# Substitutions in a minibinder against RuvA

The target is RuvA from Actinomycetota, a subunit of the complex that drives branch migration at Holliday junctions.

Target sequence: MIAFVKGILTEISALGAVVDVGGVGMNLLTSANALKGKKVGDQVQVPTVMVVREDHMTLYGFADANEKEMFLLLQTVSGIGPRMALNAISVMGEQKLNNAIANSDIGSLTSVPGIGKKGAQRLILELSDKIATPRNMSNASWRESLITALVGLGWNRKDAAMAAEQVETPENEADLSDSLRSALKILSKSR

Starting sequence of the 84-residue binder: GLSIEKLVESFNTKDFSVTLEKVEEKEKWYDVTIRIRSKNPKKKPEEFFELMMVNYNGVIVLVDEDEIESSDGSATIRLFVLKP

Structure prediction before any mutation:
């Protein structure tokens, strides 16, 4: 219904944020990081979902399209409402949530207040086949992908493995590209 | 560090009185119960928490939507306040 709002951020308070959209003040309930680095007076563009209930409407706002998509996906799980979905995204972020579900990481999911072991198991059960392959999987999995890429570029596996051990675990796809660049620098110096 | 009493005091507005009823410390967050009373007869206390912001001055405050209780002229709500 309302896919995003674009305007001037006019208010941030305990009762949400207000964006002035062409003279219309839009009240947003945002995720924890949706307005990171923004101040009152800034122009913002916020992806949104309107949730309509019997006697009220709430406009939820997100940092990006990935957060918005995770918000919608989480609510497909029985017993997960919009506030719980917002809480989960705010505590873990979209990428860590995606990875925890894909890897059946109960411990990470229960770090979200209000998600117990049963709730985490339900999330994994109902969402694991709907989650995209994680861009930042377990440390061992991404490191093997990095090694495979380096071998594909012509480096031997021993040197590729050594370089991959010196690179920090990436959190997203862009960081993986930076990880490859870092590993190549290590390899070029240590010939 | 984080003072729950000062945080809850900052929730007070011209339309809503907010008081701290209970604090229980957990490993990674505080379980906090607040009571909201409307100072404006045209506004219900429930309106406060329907819009309650998650990231408030760098403190993450999460509403527990399953622990909201309404009573005569007020409402209580359970919050999770994350430790920094």
């Amino acid at each position: 219904m309302i896919a995003f709002v674009k305007g001037i951020l006019t208010e941030i308070s305990a009762l949400g944020a207000v964006v002035d959209v062409g003279g219309v003040g839009m009240n947003l309930l945002t995720s924890a990081n949706a307005l990171k680095g923004k101040k009152v007076g800034d122009q913002v563009q916020v992806p949104t979902v309107m949730v309509v209930r019997e006697d009220h409407m709430t406009l939820y706002g997100f940092a990006d399209a990935n957060e918005k998509e995770m918000f919608l996906l989480l609510q497909t799980v029985s017993g997960i409402g919009p506030r719980m979905a917002l809480n989960a995204i705010s505590v873990m972020g979209e990428q860590k949530l995606n990875n925890a579900i894909a890897n059946s990481d109960i411990g990470s999911l229960t770090s979200v207040p209000g998600i117990g072991k049963k709730g985490a198991q339900r999330l994994i059960l109902e969402l694991s086949d709907k989650i995209a392959t994680p861009r930042n999987m377990s440390n061992a999995s991404w490191r093997e992908s990095l090694i495979t890429a380096l071998v594909g570029l012509g480096w031997n596996r021993k040197d590729a493995a050594m370089a991959a051990e010196q690179v920090e675990t990436p959190e997203n796809e862009a960081d993986l590209s930076d990880s490859l660049r870092s590993a190549l620098k290590i390899l070029s110096k240590s010939r | 560090g984080l003072s729950i009493e000062k945080l809850v005091e900052s929730f007070n507005t011209k339309d809503f009185s907010v008081t701290l009823e209970k604090v229980e410390e957990k490993e990674k967050w505080y379980d906090v119960t607040i009571r909201i009373r409307s100072k404006n007869p045209k506004k219900k206390p429930e309106e406060f928490f329907e819009l309650m912001m998650v990231n408030y001055n760098g403190v993450i405050v999460l509403v527990d939507e399953d622990e909201i209780e309404s009573s005569d002229g007020s409402a209580t709500i359970r919050l999770f306040v994350l430790k920094p």

The site on RuvA takes in the loop from S13 to G16, the nearby A32, D55 and H56, the helix carrying R83, L86 and N87, and a loop at P113 and G114. All structures here are computer models, and every effect on binding is predicted from them, not measured. Each mutant is compared with the baseline, the best design up to that point.

## W to L at position 29

With W to L at position 29, the modelled interface deteriorates. W29, on the binder's second strand, rests against target P113, while the mutant cannot be placed reliably on RuvA. Aromatic rings stack well on proline, and leucine probably cannot replace that broad face. The baseline keeps tryptophan.

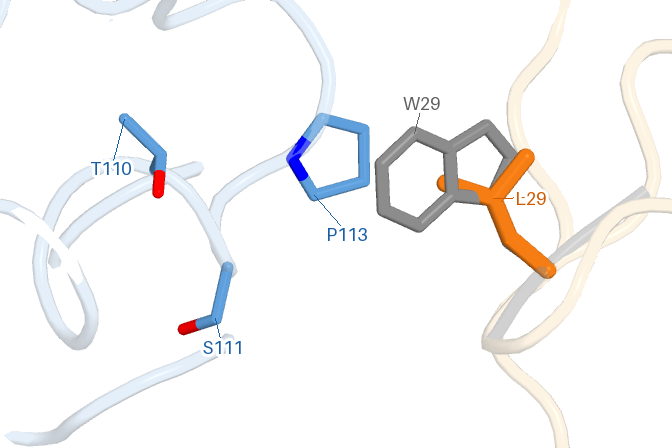
W to L at position 29, overlaid on the earlier pose near target T110, S111 and P113, with the old side chain gray, the new one orange and target residues blue. Only one of the repeated predictions is pictured each time, with dashes for its possible hydrogen bonds; the description keeps to bonds found in a majority of the models.

## I to F at position 60

The calculation disfavors I to F at position 60. In the baseline, this third-strand isoleucine touches target A32. A rigid phenyl ring may be too bulky here, but the mutant has no dependable binding pose in which to check that. Isoleucine stays.

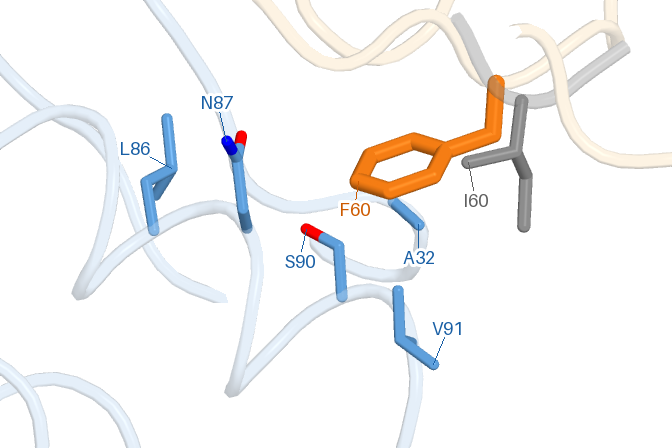
I to F at position 60, with target A32, L86, N87, S90 and V91.

## F to Y at position 49 and E to R at position 50

Together, F to Y at position 49 and E to R at position 50 are expected to enhance affinity. Both lie in the binder's second helix. Position 49 hydrogen-bonds through its backbone to target R83 with either ring. R50 keeps the glutamate's contact with target H56 and adds a salt bridge to D55 and a backbone hydrogen bond to R83. Elsewhere, binder Y56 loses touch with target S13.

Replacing a negative charge with a positive one near an aspartate is a plausible source of the gain, although this mutant does not separate the substitutions. Both enter the baseline.

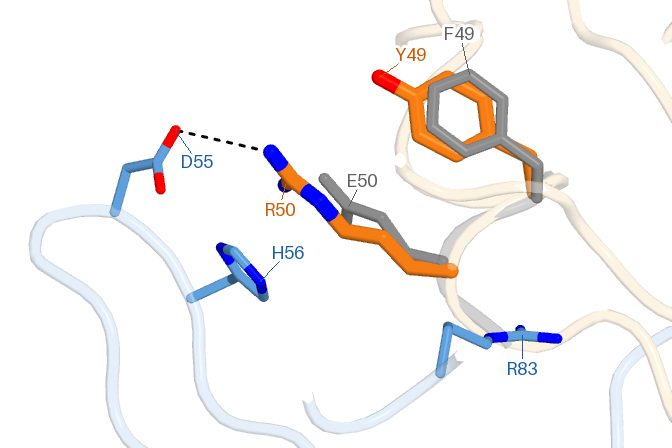
F to Y at position 49 and E to R at position 50, with target D55, H56 and R83.

## L to G at position 62

The modelled interface deteriorates sharply with L to G at position 62. The leucine extends from the binder's third strand to target N87 and P113, and without it the binder's placement becomes uncertain. Glycine removes the side chain spanning those parts of the site and may also loosen the strand. Leucine is retained.

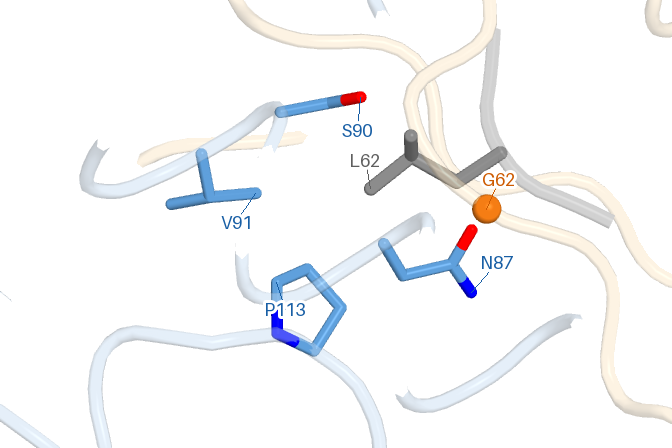
L to G at position 62, overlaid on the earlier pose beside target N87, S90, V91 and P113.

## M to T at position 53

M to T at position 53 is favored by the calculation. This binder loop residue keeps its main-chain hydrogen bond with target A14, while its packing shifts from target G16 to A14. Binder Y56 regains target S13, and binder E65 loses a hydrogen bond to the backbone of target M84. A short, branched side chain may fit against the target loop more easily than a long, flexible one. T53 is carried forward.

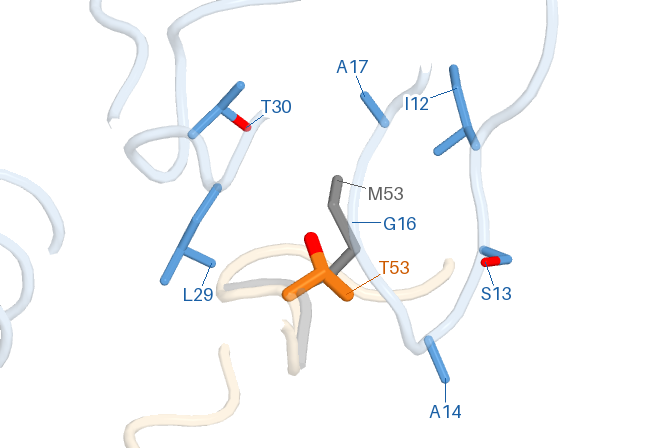
M to T at position 53, with target residues including I12, S13, A14 and G16.

## L to I at position 51

L to I at position 51 is expected to reduce affinity substantially. Either residue, at the end of the binder's second helix, lies against target L15 and forms a main-chain hydrogen bond with target G16, so the contacts do not explain the loss. Isoleucine branches closer to the backbone, which could suit the helix or the local packing less well. The baseline is unchanged.

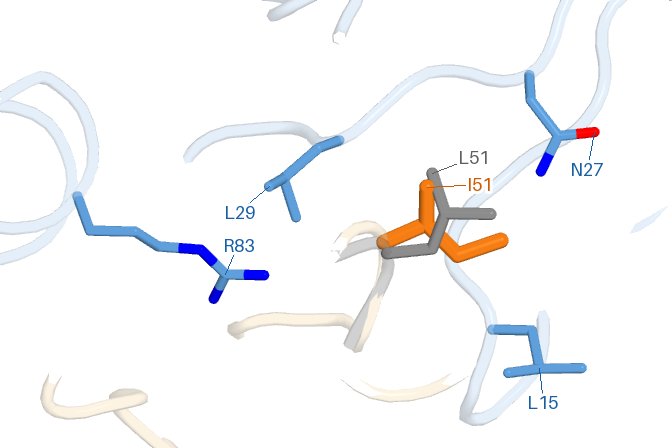
L to I at position 51, with target L15, N27, L29 and R83.

## F to Y at position 11

With F to Y at position 11, the modelled interface improves greatly. The phenylalanine, on the binder's first helix, only grazes target A14, whereas tyrosine settles against it. Binder T53 also gains hydrogen bonds to the backbone of target S13, A14 and G16. The benefit may therefore be partly indirect, with tyrosine helping to seat the binder so that the threonine can engage the loop. Y11 joins the baseline.

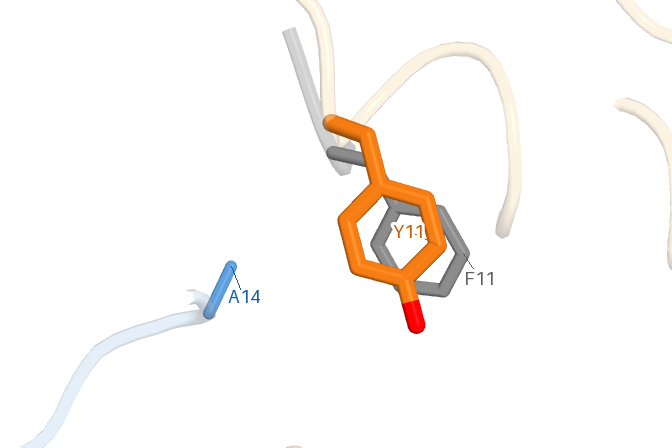
F to Y at position 11, with target A14.

## K to N at position 28

K to N at position 28 leaves predicted affinity essentially unchanged. Neither residue makes a persistent contact with RuvA from this binder loop, which probably explains why shortening the side chain and removing its charge matters so little. The baseline keeps lysine.

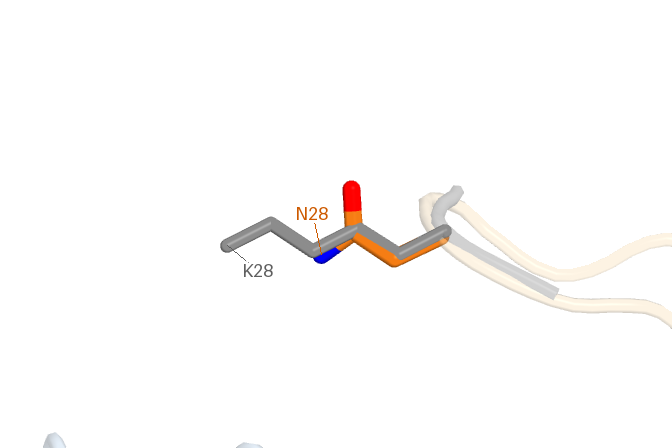
K to N at position 28, with no target residue near enough to be drawn.

## E to Q at position 65 and F to V at position 80

The calculation strongly disfavors the combination of E to Q at position 65 and F to V at position 80. E65, in a binder loop, lies against target G81 and R83 and hydrogen-bonds to the R83 backbone; glutamine merely brushes R83. F80, on the binder's fifth strand, covers target P113 and G114, but valine reaches only P113. Binder L51 also loses its packing with target L15, as does binder V54 with target L86.

A carboxylate suits the exposed backbone amides at the start of a helix, and a phenyl ring covers more surface than valine, so either substitution could be responsible. Neither is kept.

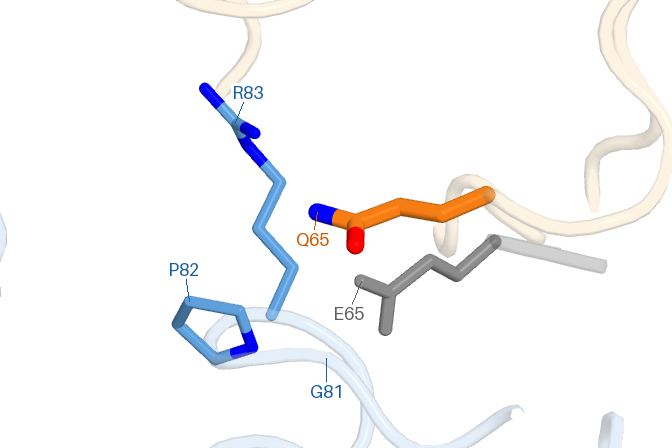
E to Q at position 65, with the old binder overlaid on the new pose beside target G81, P82 and R83.

## L to I at position 51

On the baseline that now carries Y11, L to I at position 51 makes the modelled interface deteriorate. Contact with target L15 and the main-chain bond to target G16 again survive, leaving no visible cause. The penalty is milder than before, but its recurrence suggests a preference for the shape of leucine, which stays.

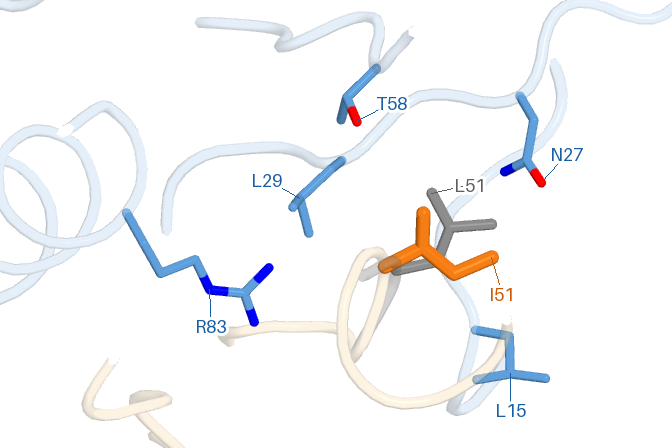
L to I at position 51, with target L15, N27, L29, T58 and R83.

## V to K at position 54

V to K at position 54 is expected to reduce affinity greatly. The valine, in the loop after the binder's second helix, nestles against target A32 and L86. No trustworthy pose emerges for the mutant, perhaps because a long, charged side chain is hard to accommodate at this nonpolar spot. Valine remains.

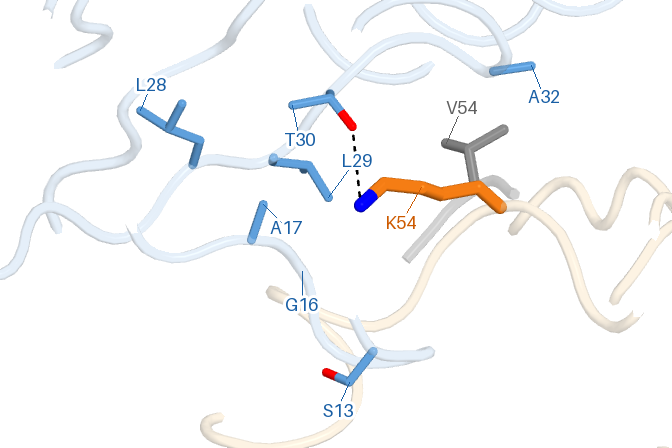
V to K at position 54, with target residues including G16, L29, T30 and A32.

## R to L at position 50

R to L at position 50 is heavily disfavored by the calculation. Leucine still contacts target H56 from the binder's second helix, but the salt bridge to target D55 is gone. Because position 50 changes alone here, the result shows that arginine matters in the model, most likely through that charge pairing. It does not tell us what binder Y49 contributes. R50 is retained.

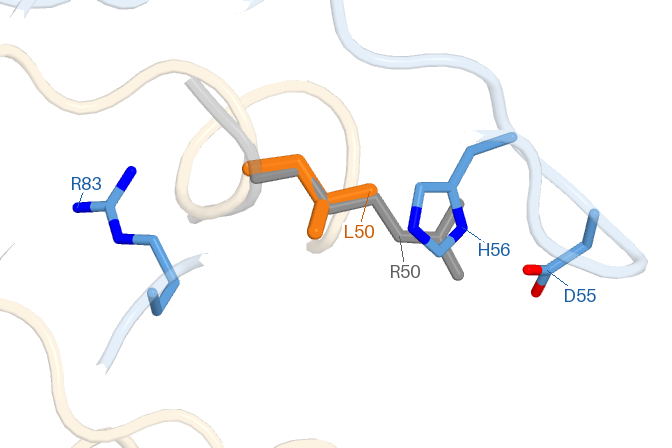
R to L at position 50, with target D55, H56 and R83.

## Y to N at position 56

After Y to N at position 56, the modelled interface deteriorates markedly. The tyrosine reaches from a binder loop across target S13 and A14, while asparagine makes only glancing contact with A14. The small polar amide seems unable to cover the target loop as the ring does. Tyrosine stays.

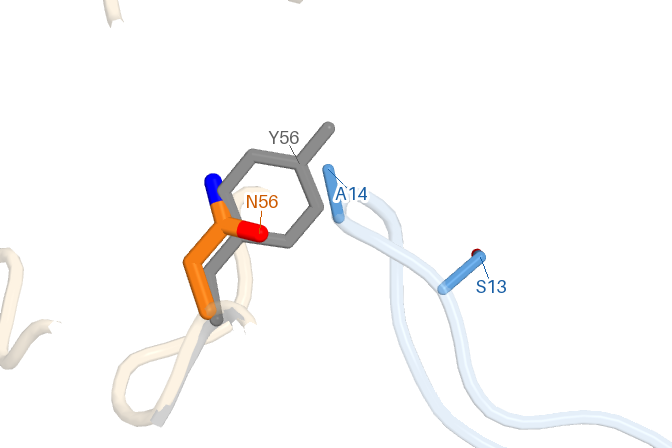
Y to N at position 56, with target S13 and A14.

## T to V at position 53

T to V at position 53 is expected to reduce affinity. Valine preserves the main-chain bond with target A14 and sits against A14 and G16, but loses threonine's additional hydrogen bonds to the backbone of target S13, A14 and G16. Binder Y56 also slips off target S13. Since valine has nearly the same shape, with a methyl in place of the hydroxyl, the comparison points to the hydroxyl as useful in this baseline. Threonine is kept.

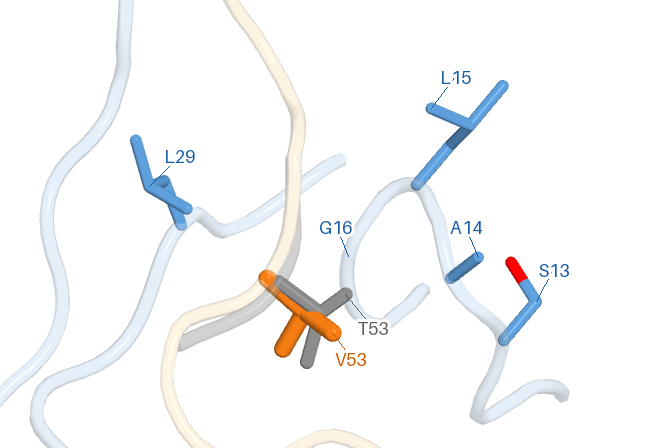
T to V at position 53, with target S13, A14, L15, G16 and L29.

## L to K at position 51

The calculation strongly disfavors L to K at position 51. Lysine maintains the contact with target L15 and the main-chain bond with target G16, although binder T53 loses a hydrogen bond to the backbone of target A14. That modest change hardly accounts for so large an effect. Placing a charge beside a hydrophobic residue may add to the cost, and with the isoleucine results this suggests that both shape and nonpolar character count. Leucine remains.

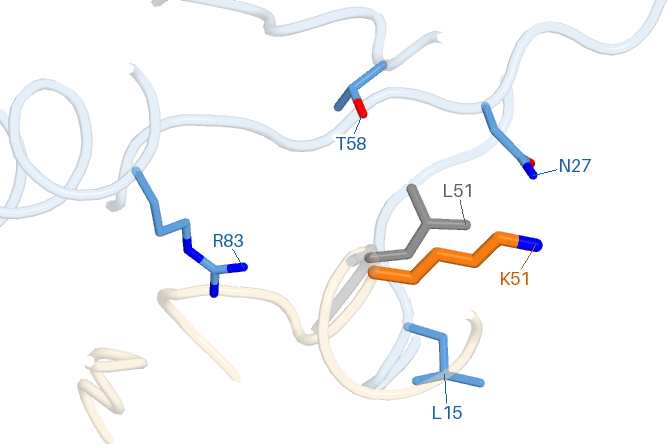
L to K at position 51, with target L15, N27, T58 and R83.

## L to Y at position 62

With L to Y at position 62, the modelled interface deteriorates severely. Leucine fits against target N87 and P113, whereas the tyrosine mutant finds no convincing position on RuvA. Glycine is also strongly disfavored at this strand position, so the space probably suits a medium-sized aliphatic side chain. The baseline stands.

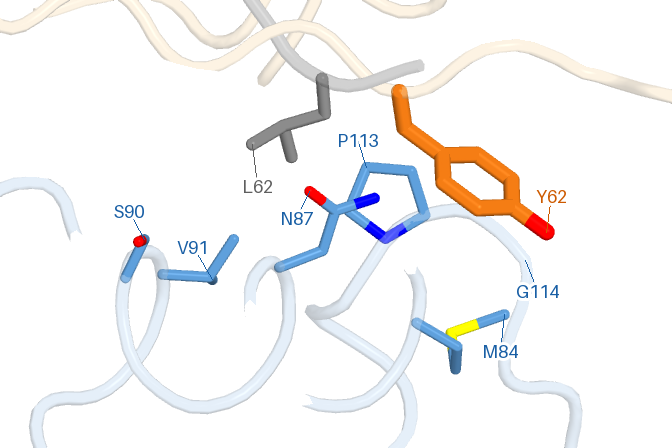
L to Y at position 62, with target residues including N87, S90, V91 and P113.

## The resulting design

The best design carries F to Y at position 11, F to Y at position 49, E to R at position 50 and M to T at position 53. The calculation favors it over the starting design by a wide margin, and its interface is predicted with confidence.

Final sequence: GLSIEKLVESYNTKDFSVTLEKVEEKEKWYDVTIRIRSKNPKKKPEEFYRLMTVNYNGVIVLVDEDEIESSDGSATIRLFVLKP

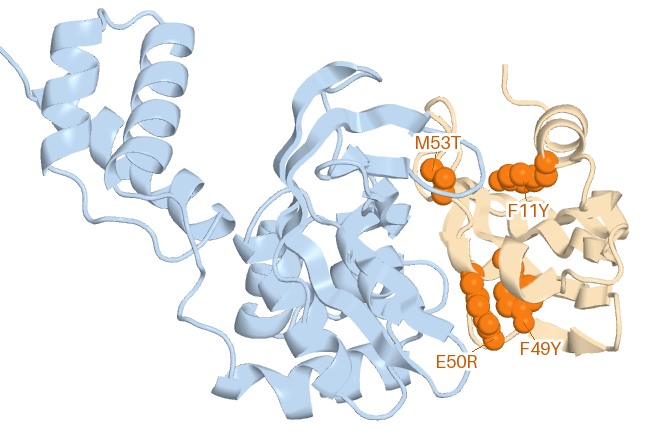
The whole final complex, with RuvA pale blue, the binder pale orange and the side chains that differ from the start as orange spheres.

## What RuvA wants from a binder

At the target loop from S13 to G16, the predictions favor backbone hydrogen bonding surrounded by close packing. Binder positions 51 and 53 pair with that backbone, with leucine preferred at 51, against target L15, and the small, hydroxyl-bearing threonine at 53. Tyrosines at binder positions 11 and 56 rest on target A14.

Elsewhere, the models favor arginine at binder position 50 opposite target D55, a compact nonpolar residue at 54 against target A32 and L86, and leucine at 62 between target N87 and P113. Tryptophan is preferred at binder position 29, also against P113. Binder E65, beside target R83, and binder F80, over target P113 and G114, are worth preserving, though they are tested only together.

The predictions argue against lysine at binder position 51 or 54, isoleucine at 51, smaller replacements for the rings at 29 and 56, aromatic bulk at 60 or 62, and glycine at 62. They also disfavor trading the polar groups at 50 and 53 for hydrophobic contact alone.